An asparagine, set between a proline and a leucine in a short helix near the end of the chain, is a landmark on this target, a putative bacterial mannose-6-phosphate isomerase. The binder is a 66-residue miniprotein, and every change is made in it. Nothing here was measured in a lab: the structures are computed, and each effect is judged from a model's assessment of the interface.

Target sequence: MRSTMSVSDAGDIHVVVHGQQAYRGKQGLDYTPGISATSVGSRALWLGAVTIPPGGRTKAHVHEQHESAFYLVSGEEVELWIGNALEHRHLAHPGDYLYIPPGIPHVAVNRTPVPAFFVGARTDPSEQESVVMTPNLDGLVP

Starting binder: QYMSLENMQRLLGASKEMLAKGELKADLARTVYNVLEKYADTFDPDQRKVLEAAREVVEEAERREQ

Co-folded model of the target and the binder:
């Protein structure tokens, strides 16, 4: 027997979250929710699945207040461009961890023909991530 | 070709559009400019013209927020 998560369940001391529908975040990624304020009443954590589709990329954005971390579960290669003018390029492969500090612009790019699938965590429990879009920076990433 | 003239022109054009709409945050624009300025020694004259225009956009955003 598995339980379907409902927000605000009284007295339940453990929660398994199942079968959530994916949604498109402000930065252009597909998210499958897991642990959040909406799902389990989390006070500090968000944990979910994140997919960059084949040939896809995020819009340029900043997280003003929270840290983000990602574990690349499957795919081929992801580029992370990060910096106040996106000047630093890093490559990640399955098994790698990515850390994104607050306050710094970034773009993730999947130039490959396969999806890049991550488990993501952030120190913002809100289901809708707090982001500042920086569309003027989008053209700096080839 | 991270700092190509074309990419710098795209940055400038988008920043001007955001400024006109009141959507360009001055502090974020300044930090972008500061990074570009660090690369200025590598710029040709056309890139330097774009950099100067970018400074003017940042300064205007800062004036609007004062």
């Amino acid at each position: 027997m598995r339980s379907t998560m409902s927000v605000s369940d009284a007295g339940d001391i453990h929660v398994v979250v199942h079968g959530q529908q994916a949604y498109r975040g402000k930065q252009g990624l597909d998210y499958t929710p897991g642990i959040s304020a909406t799902s389990v009443g989390s006070r500090a954590l968000w944990l979910g699945a994140v997919t960059i589709p084949p040939g896809g990329r995020t819009k340029a954005h900043v997280h003003e207040q929270h840290e983000s971390a990602f574990y690349l579960v499957s795919g081929e290669e992801v580029e992370l461009w990060i910096g106040n003018a996106l000047e630093h390029r890093h490559l990640a492969h399955p098994g790698d961890y990515l850390y994104i500090p607050p306050g710094i612009p970034h773009v993730a790019v999947n130039r490959t023909p396969v999806p890049a699938f991550f488990v993501g965590a952030r120190t913002d429990p809100s289901e809708q991530e707090s982001v500042v879009m920086t569309p003027n920076l989008d053209g700096l990433v080839p | 070709q991270y700092m190509s003239l074309e990419n710098m022109q795209r940055l400038l054009g988008a920043s001007k559009e955001m400024l006109a709409k009141g959507e360009l945050k001055a502090d974020l624009a300044r930090t972008v400019y500061n990074v570009l300025e660090k690369y200025a020694d590598t710029f040709d004259p056309d890139q330097r013209k774009v950099l100067e225009a970018a400074r003017e956009v940042v300064e205007e955003a800062e004036r609007r927020e004062q």

The model cannot place this starting binder on the target with confidence. Each mutant is built on the running best and compared with it.

## Mutant 1: Ala14Gln

Ala14Gln is expected to be a weaker binder than the start. It puts a longer, polar side chain in the binder's first helix, but neither version docks convincingly, so contacts offer no explanation. Ala14 stays.

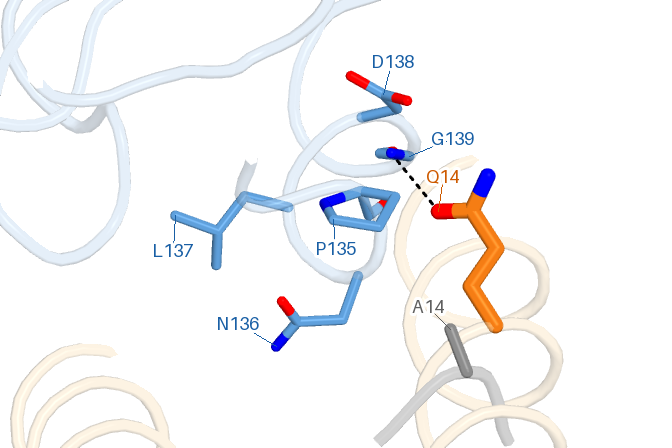
Ala14Gln beside target residues Pro135 to Gly139, with the old side chain gray, the new one orange and the target's residues blue. These views use one predicted model apiece and draw its polar contacts as dashes; some don't hold up in repeat predictions, and the text doesn't count them.

## Mutant 2: Tyr2Leu + Lys16Arg + Val32Thr + Tyr39Asn

Together, these changes are predicted to stabilize the complex, and all are carried into a new running best. The binder now has a defined pose. Thr32, in its second helix, hydrogen-bonds to the backbone of target Asn84 and lies against target Asn84, Ala85 and Leu137. Threonine keeps valine's branched shape while adding a hydroxyl, which makes it a plausible contributor. Leu2, Arg16 and Asn39 make no consistent contact, though this mutant cannot apportion the credit.

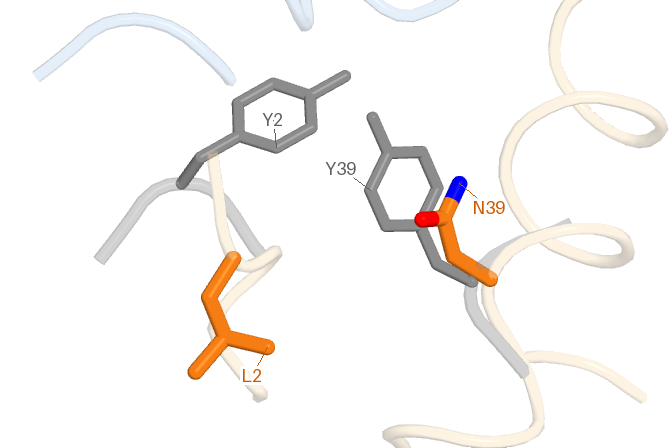
Tyr2Leu and Tyr39Asn, with the old binder laid onto the new pose and no target residue near enough to draw.

## Mutant 3: Leu28Asn

Leu28Asn is predicted to be severely damaging. Leu28, in the binder's second helix, rests on target Val62; with asparagine there, no reliable pose remains. A polar amide is probably a poor substitute for leucine against a hydrophobic side chain.

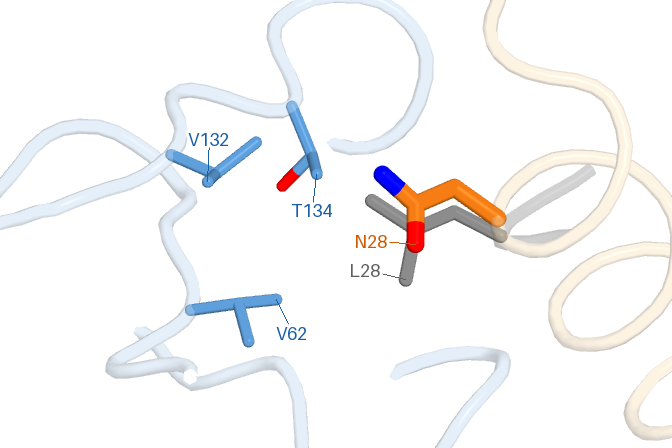
Leu28Asn laid onto the earlier pose, near target Val62, Val132 and Thr134.

## Mutant 4: Leu28Asp

With Leu28Asp, binding is predicted to weaken sharply. Again the model cannot settle on a pose. Aspartate branches as leucine does but brings a charge, so the Val62 patch on the target seems to need nonpolar character as well as shape. Leu28 is kept.

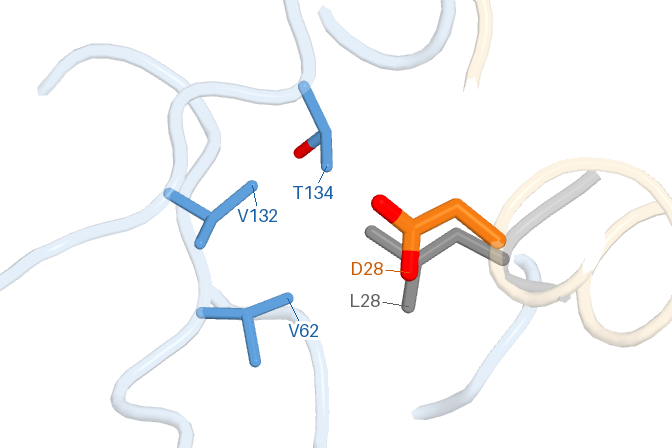
Leu28Asp laid onto the earlier pose, with target Val62, Val132 and Thr134.

## Mutant 5: Leu2Phe

Leu2Phe is expected to be a much stronger binder and becomes the running best. Leucine, in the binder's N-terminal loop, had no lasting partner, whereas phenylalanine lies against target Glu87. Binder Arg10 also gains a contact with target Gly139. The broad ring may cover the nonpolar stem of the glutamate and help seat the first helix.

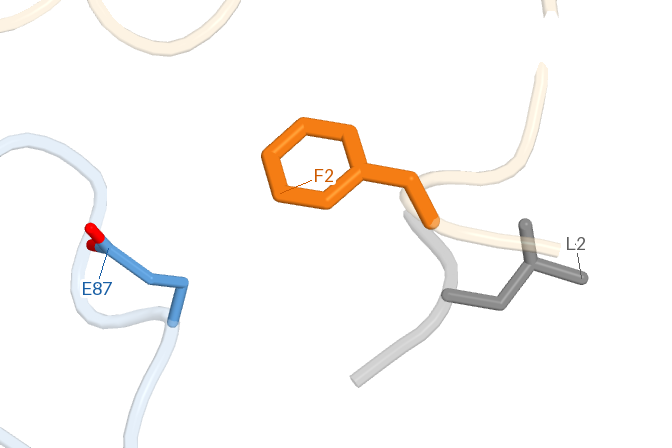
Leu2Phe next to target Glu87.

## Mutant 6: Phe2Met

Phe2Met is predicted to destabilize the complex greatly. Methionine actually reaches further, touching target Trp81, Leu86 and Leu140 as well as Glu87. However, binder Met3 loses target Leu140, and binder Arg10 loses target Gly139. The flexible chain seems to gain its contacts at its neighbors' expense, and Phe2 stays.

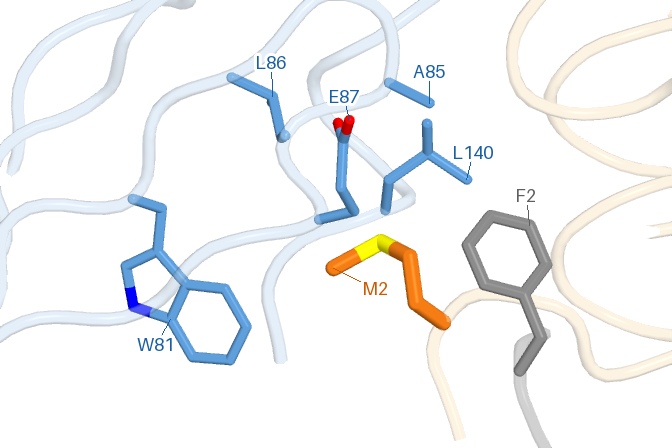
Phe2Met, with the old binder laid onto the new pose, among target Trp81, Leu86, Glu87 and Leu140.

## Mutant 7: Ser15Thr

Ser15Thr is predicted to be tolerated, with essentially no change. Either hydroxyl hydrogen-bonds from the first helix to target Asn136, which probably explains the tie. Binder Leu11 picks up target Leu140 without evident benefit, and the running best retains serine.

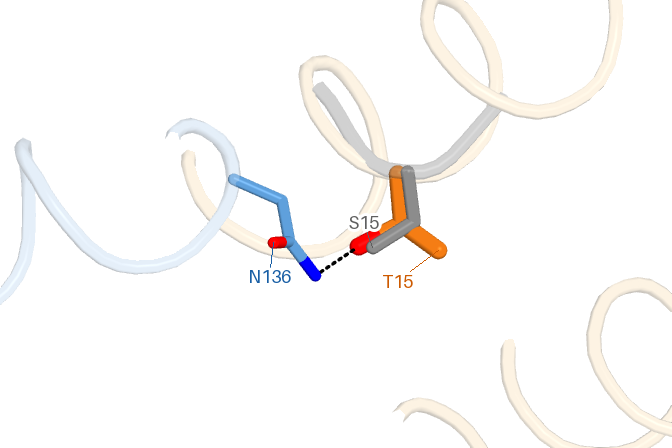
Ser15Thr beside target Asn136.

## Mutant 8: Val35Thr

A much weaker binder is expected from Val35Thr. Val35, in the second helix, sits against target Asn84, Ala85 and Glu87; threonine keeps only Ala85. The two are nearly the same size, so the likely cost is trading a packed methyl for a hydroxyl that finds no partner on the target. Valine remains.

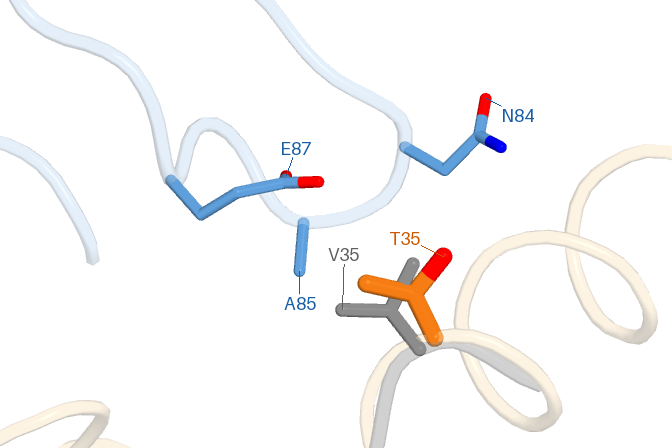
Val35Thr with target Asn84, Ala85 and Glu87.

## Mutant 9: Phe2His + Ala14Ile + Arg16Lys + Thr32Val

This combination is predicted to weaken binding greatly. The binder adopts another pose: His2 only grazes target His88, Ile14 leaves target Asn136 for Leu140 and Pro142, and Val32 meets target Leu140 instead of Asn84 and Ala85. Position 16 still has no regular contact. Losing the Thr32 hydrogen bond may contribute, but no single change can be blamed.

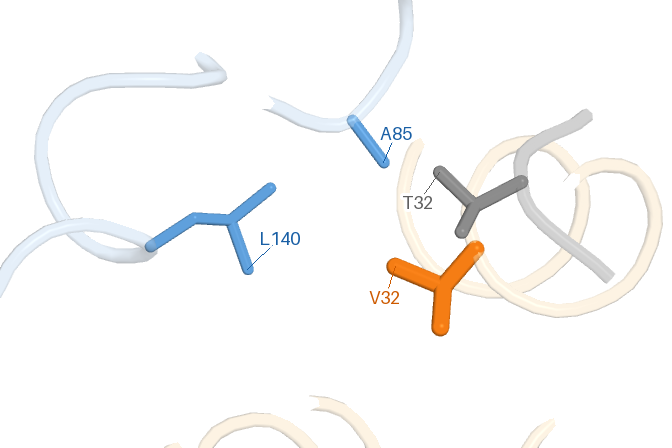
Thr32Val, with the old binder laid onto the new pose, near target Ala85 and Leu140.

## Mutant 10: Thr31Ser

Thr31Ser is predicted to be advantageous and joins the running best. Both residues lie against target Asn84 from the second helix, so the contacts do not explain the gain. Dropping a methyl may ease a tight fit, and serine generally sits a little more comfortably in a helix than threonine.

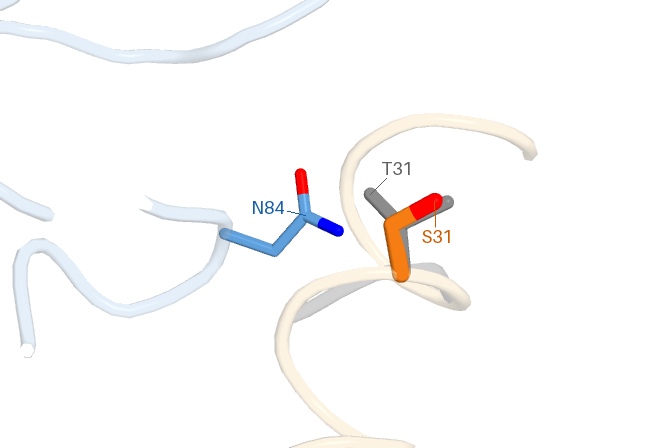
Thr31Ser against target Asn84.

## Mutant 11: Phe2Leu + Ser15Arg + Ser31Met + Thr32Asn

These changes are predicted to destabilize the complex severely. No dependable pose survives. Gone are the Ser15 and Thr32 hydroxyls that bonded to target Asn136 and Asn84, while a long methionine replaces Ser31 beside that same Asn84. Phe2 now only brushes target Glu87 in the running best, but leucine there has already fared worse, so there are several suspects.

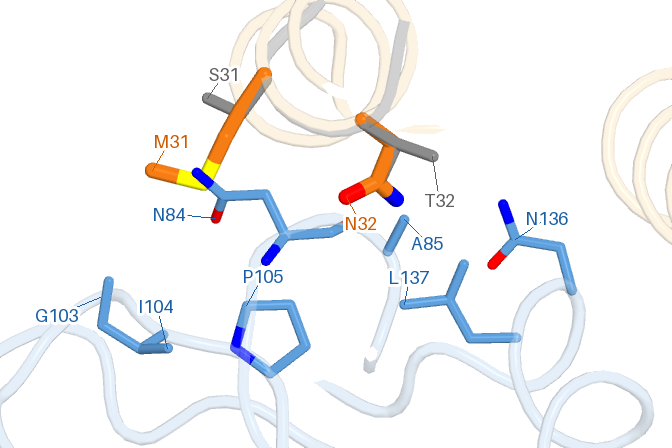
Thr32Asn and Ser31Met laid onto the earlier pose, with target residues including Asn84, Ala85, Asn136 and Leu137.

## Mutant 12: Leu11Ile + Ala14Arg + Ser31Thr + Thr32Val

This mutant is expected to be a far weaker binder. The pose shifts, and binder positions 11 and 14 both leave target Asn136. Ile11 meets target Glu87, while Arg14 hydrogen-bonds to the backbone of target Gly139 and rests on Leu140 and Pro142. Thr31 hardly reaches target Asn84, and Val32 moves to target Leu140. As in mutant 9, a larger residue at 14 and valine at 32 accompany a different pose, but their effects cannot be separated.

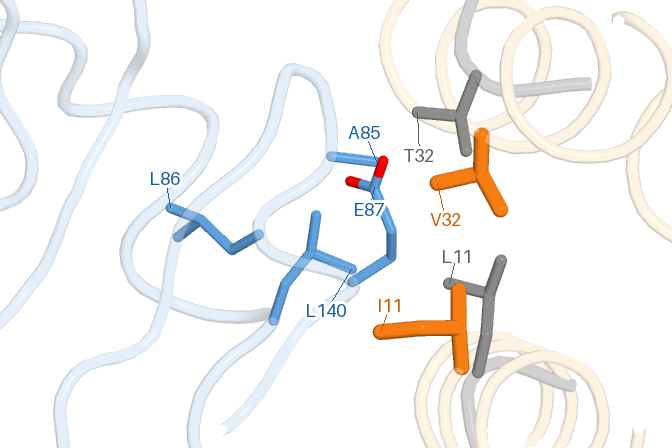
Thr32Val and Leu11Ile, with the old binder laid onto the new pose, near target Ala85, Leu86, Glu87 and Leu140.

## Mutant 13: Phe2Met + Arg10Asp + Leu28Trp + Val35Asn

Heavy damage is predicted for this set, and the binder no longer docks with any certainty. Arg10 had hydrogen-bonded to the backbone of target Gly139, a role that short, acidic aspartate is ill suited to fill. Tryptophan may crowd target Val62, and asparagine makes position 35 polar where it faced target Asn84, Ala85 and Glu87. Phe2Met was already costly alone, so the others remain unresolved.

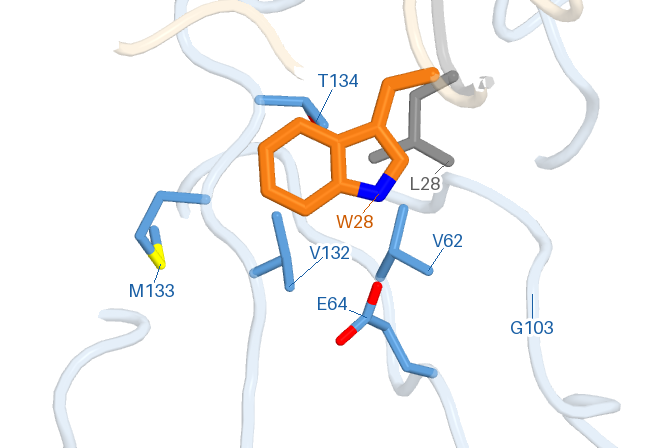
Leu28Trp laid onto the earlier pose, among target residues including Val62, Glu64, Val132 and Thr134.

## Mutant 14: Thr32Ile

On its own, Thr32Ile is predicted to weaken binding drastically. The defined pose disappears. Isoleucine keeps the branching but is larger and cannot hydrogen-bond to the backbone of target Asn84. Given the poses seen with valine here, the hydroxyl probably helps fix the binder's position, although extra bulk beside target Ala85 could also matter.

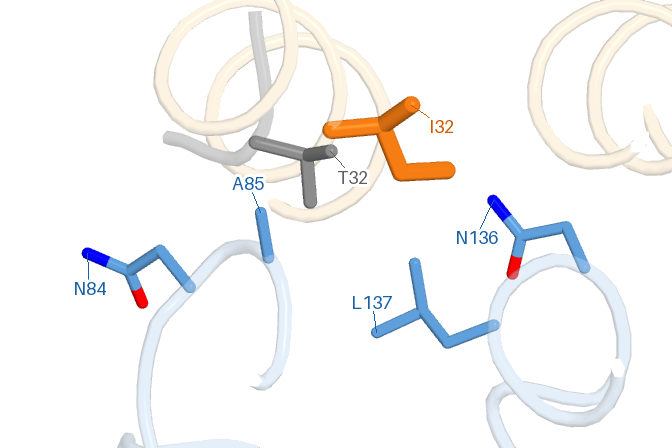
Thr32Ile laid onto the earlier pose, with target Asn84, Ala85, Asn136 and Leu137.

## Mutant 15: Met18Arg

Met18Arg is expected to make a much weaker binder. Met18, in the first helix, covers target Pro135 and Asn136. Arginine keeps only the proline, and binder Leu11 also lets go of target Asn136. Its long, positively charged side chain may fit this spot poorly, and methionine stays.

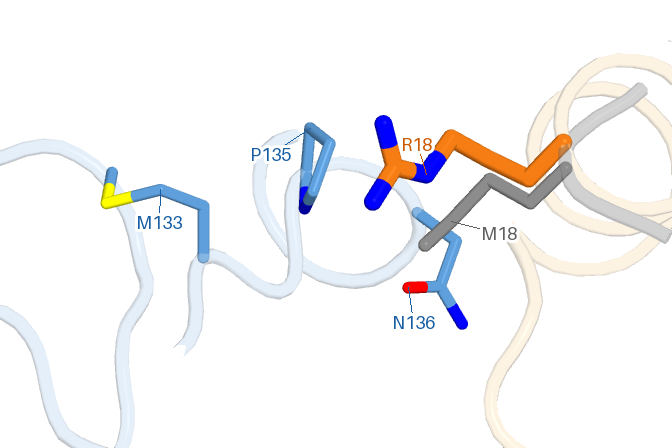
Met18Arg near target Met133, Pro135 and Asn136.

## Mutant 16: Phe2Ile + Met3Gln + Leu24Glu + Ser31Ala

The complex is predicted to be strongly destabilized by these changes, and the model finds no convincing placement. Met3 had supplied a hydrophobic partner for target Leu140, which glutamine would do less well. The mutant also removes the ring near target Glu87, puts a charge near target Asn136 and strips the hydroxyl beside target Asn84. Any of these could contribute.

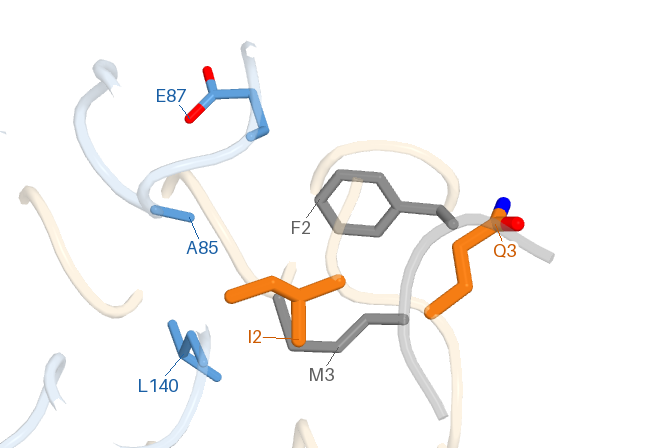
Met3Gln and Phe2Ile laid onto the earlier pose, with target Ala85, Glu87 and Leu140.

## Mutant 17: Leu24Gly

Leu24Gly is predicted to be highly damaging. Leu24, in the loop between the binder's helices, only skims target Asn136, yet the pose is lost without it. So light a contact hardly explains the result. Leucine may support the binder's own fold, which a flexible glycine would loosen.

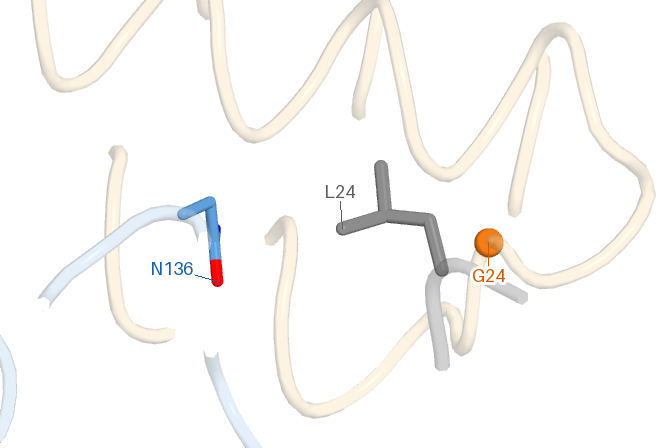
Leu24Gly laid onto the earlier pose, beside target Asn136.

## Mutant 18: Met18Glu

Met18Glu is predicted to be tolerated, leaving binding about the same. Like arginine, glutamate keeps target Pro135 and loses Asn136, while binder Leu11 switches from target Asn136 to Leu140. The lost contacts therefore cannot by themselves explain why arginine fared so badly; its length or positive charge may be the difference. The running best keeps Met18.

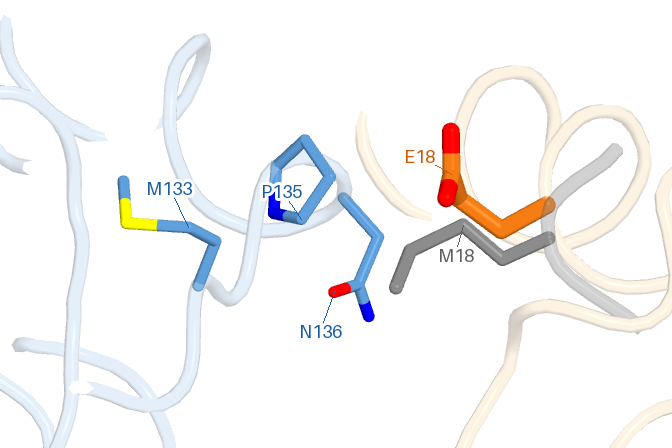
Met18Glu near target Met133, Pro135 and Asn136.

## Mutant 19: Arg10Gln + Ser15Gly + Leu24Met + Thr32Ser

Binding is predicted to weaken greatly with this combination, which has no well-defined pose. It alters the binder residues that hydrogen-bond to target Gly139, Asn136 and Asn84, along with the loop leucine. Ser32 retains a hydroxyl but lacks threonine's methyl, while Gly15 has no hydroxyl and may loosen the helix. Whether serine alone would serve at 32 remains unknown.

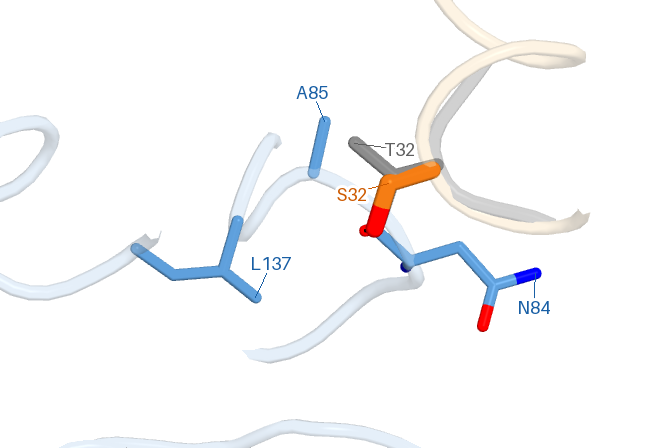
Thr32Ser with target Asn84, Ala85 and Leu137.

## What the target wants

The best design overall is mutant 10, expected to be a much stronger binder than the start and now confidently placed. It differs from the start by Tyr2Phe + Lys16Arg + Thr31Ser + Val32Thr + Tyr39Asn.

Final binder: QFMSLENMQRLLGASREMLAKGELKADLARSTYNVLEKNADTFDPDQRKVLEAAREVVEEAERREQ

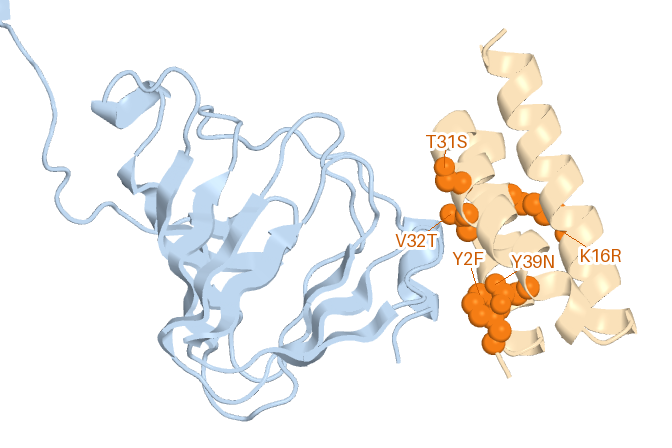
The final complex, with the target pale blue, the binder pale orange and side chains that differ from the start as orange spheres.

The predictions favor a binder whose second helix fits closely against target Asn84 and Ala85. That means a small serine at binder position 31, threonine at 32 to hydrogen-bond with the target backbone, and nonpolar valine at 35. On the same helix, Leu28 should remain hydrophobic against target Val62.

The binder's first helix follows target Pro135 to Leu140. Serine or threonine at 15 bonds to target Asn136, with binder Leu11 and Ala14 alongside, and position 18 accepts methionine or glutamate over target Pro135. Binder Arg10 bonds to the backbone of target Gly139, and binder Met3 and Asn7 meet target Leu140, though none of these was changed alone. In the loops, binder Lys25 rests on target Val132, and the predictions favor keeping Phe2 and Leu24 despite their faint contacts. Binder Asp27 lies near target Glu64, a possible repulsion that remains untested.

The predictions argue against polar replacements at binder positions 28 and 35, isoleucine at 32, arginine at 18, glycine at 24, and leucine or methionine at 2. Extra contacts are no guide in themselves: here they sometimes come with the loss of others, or with a different pose that is predicted to bind more weakly.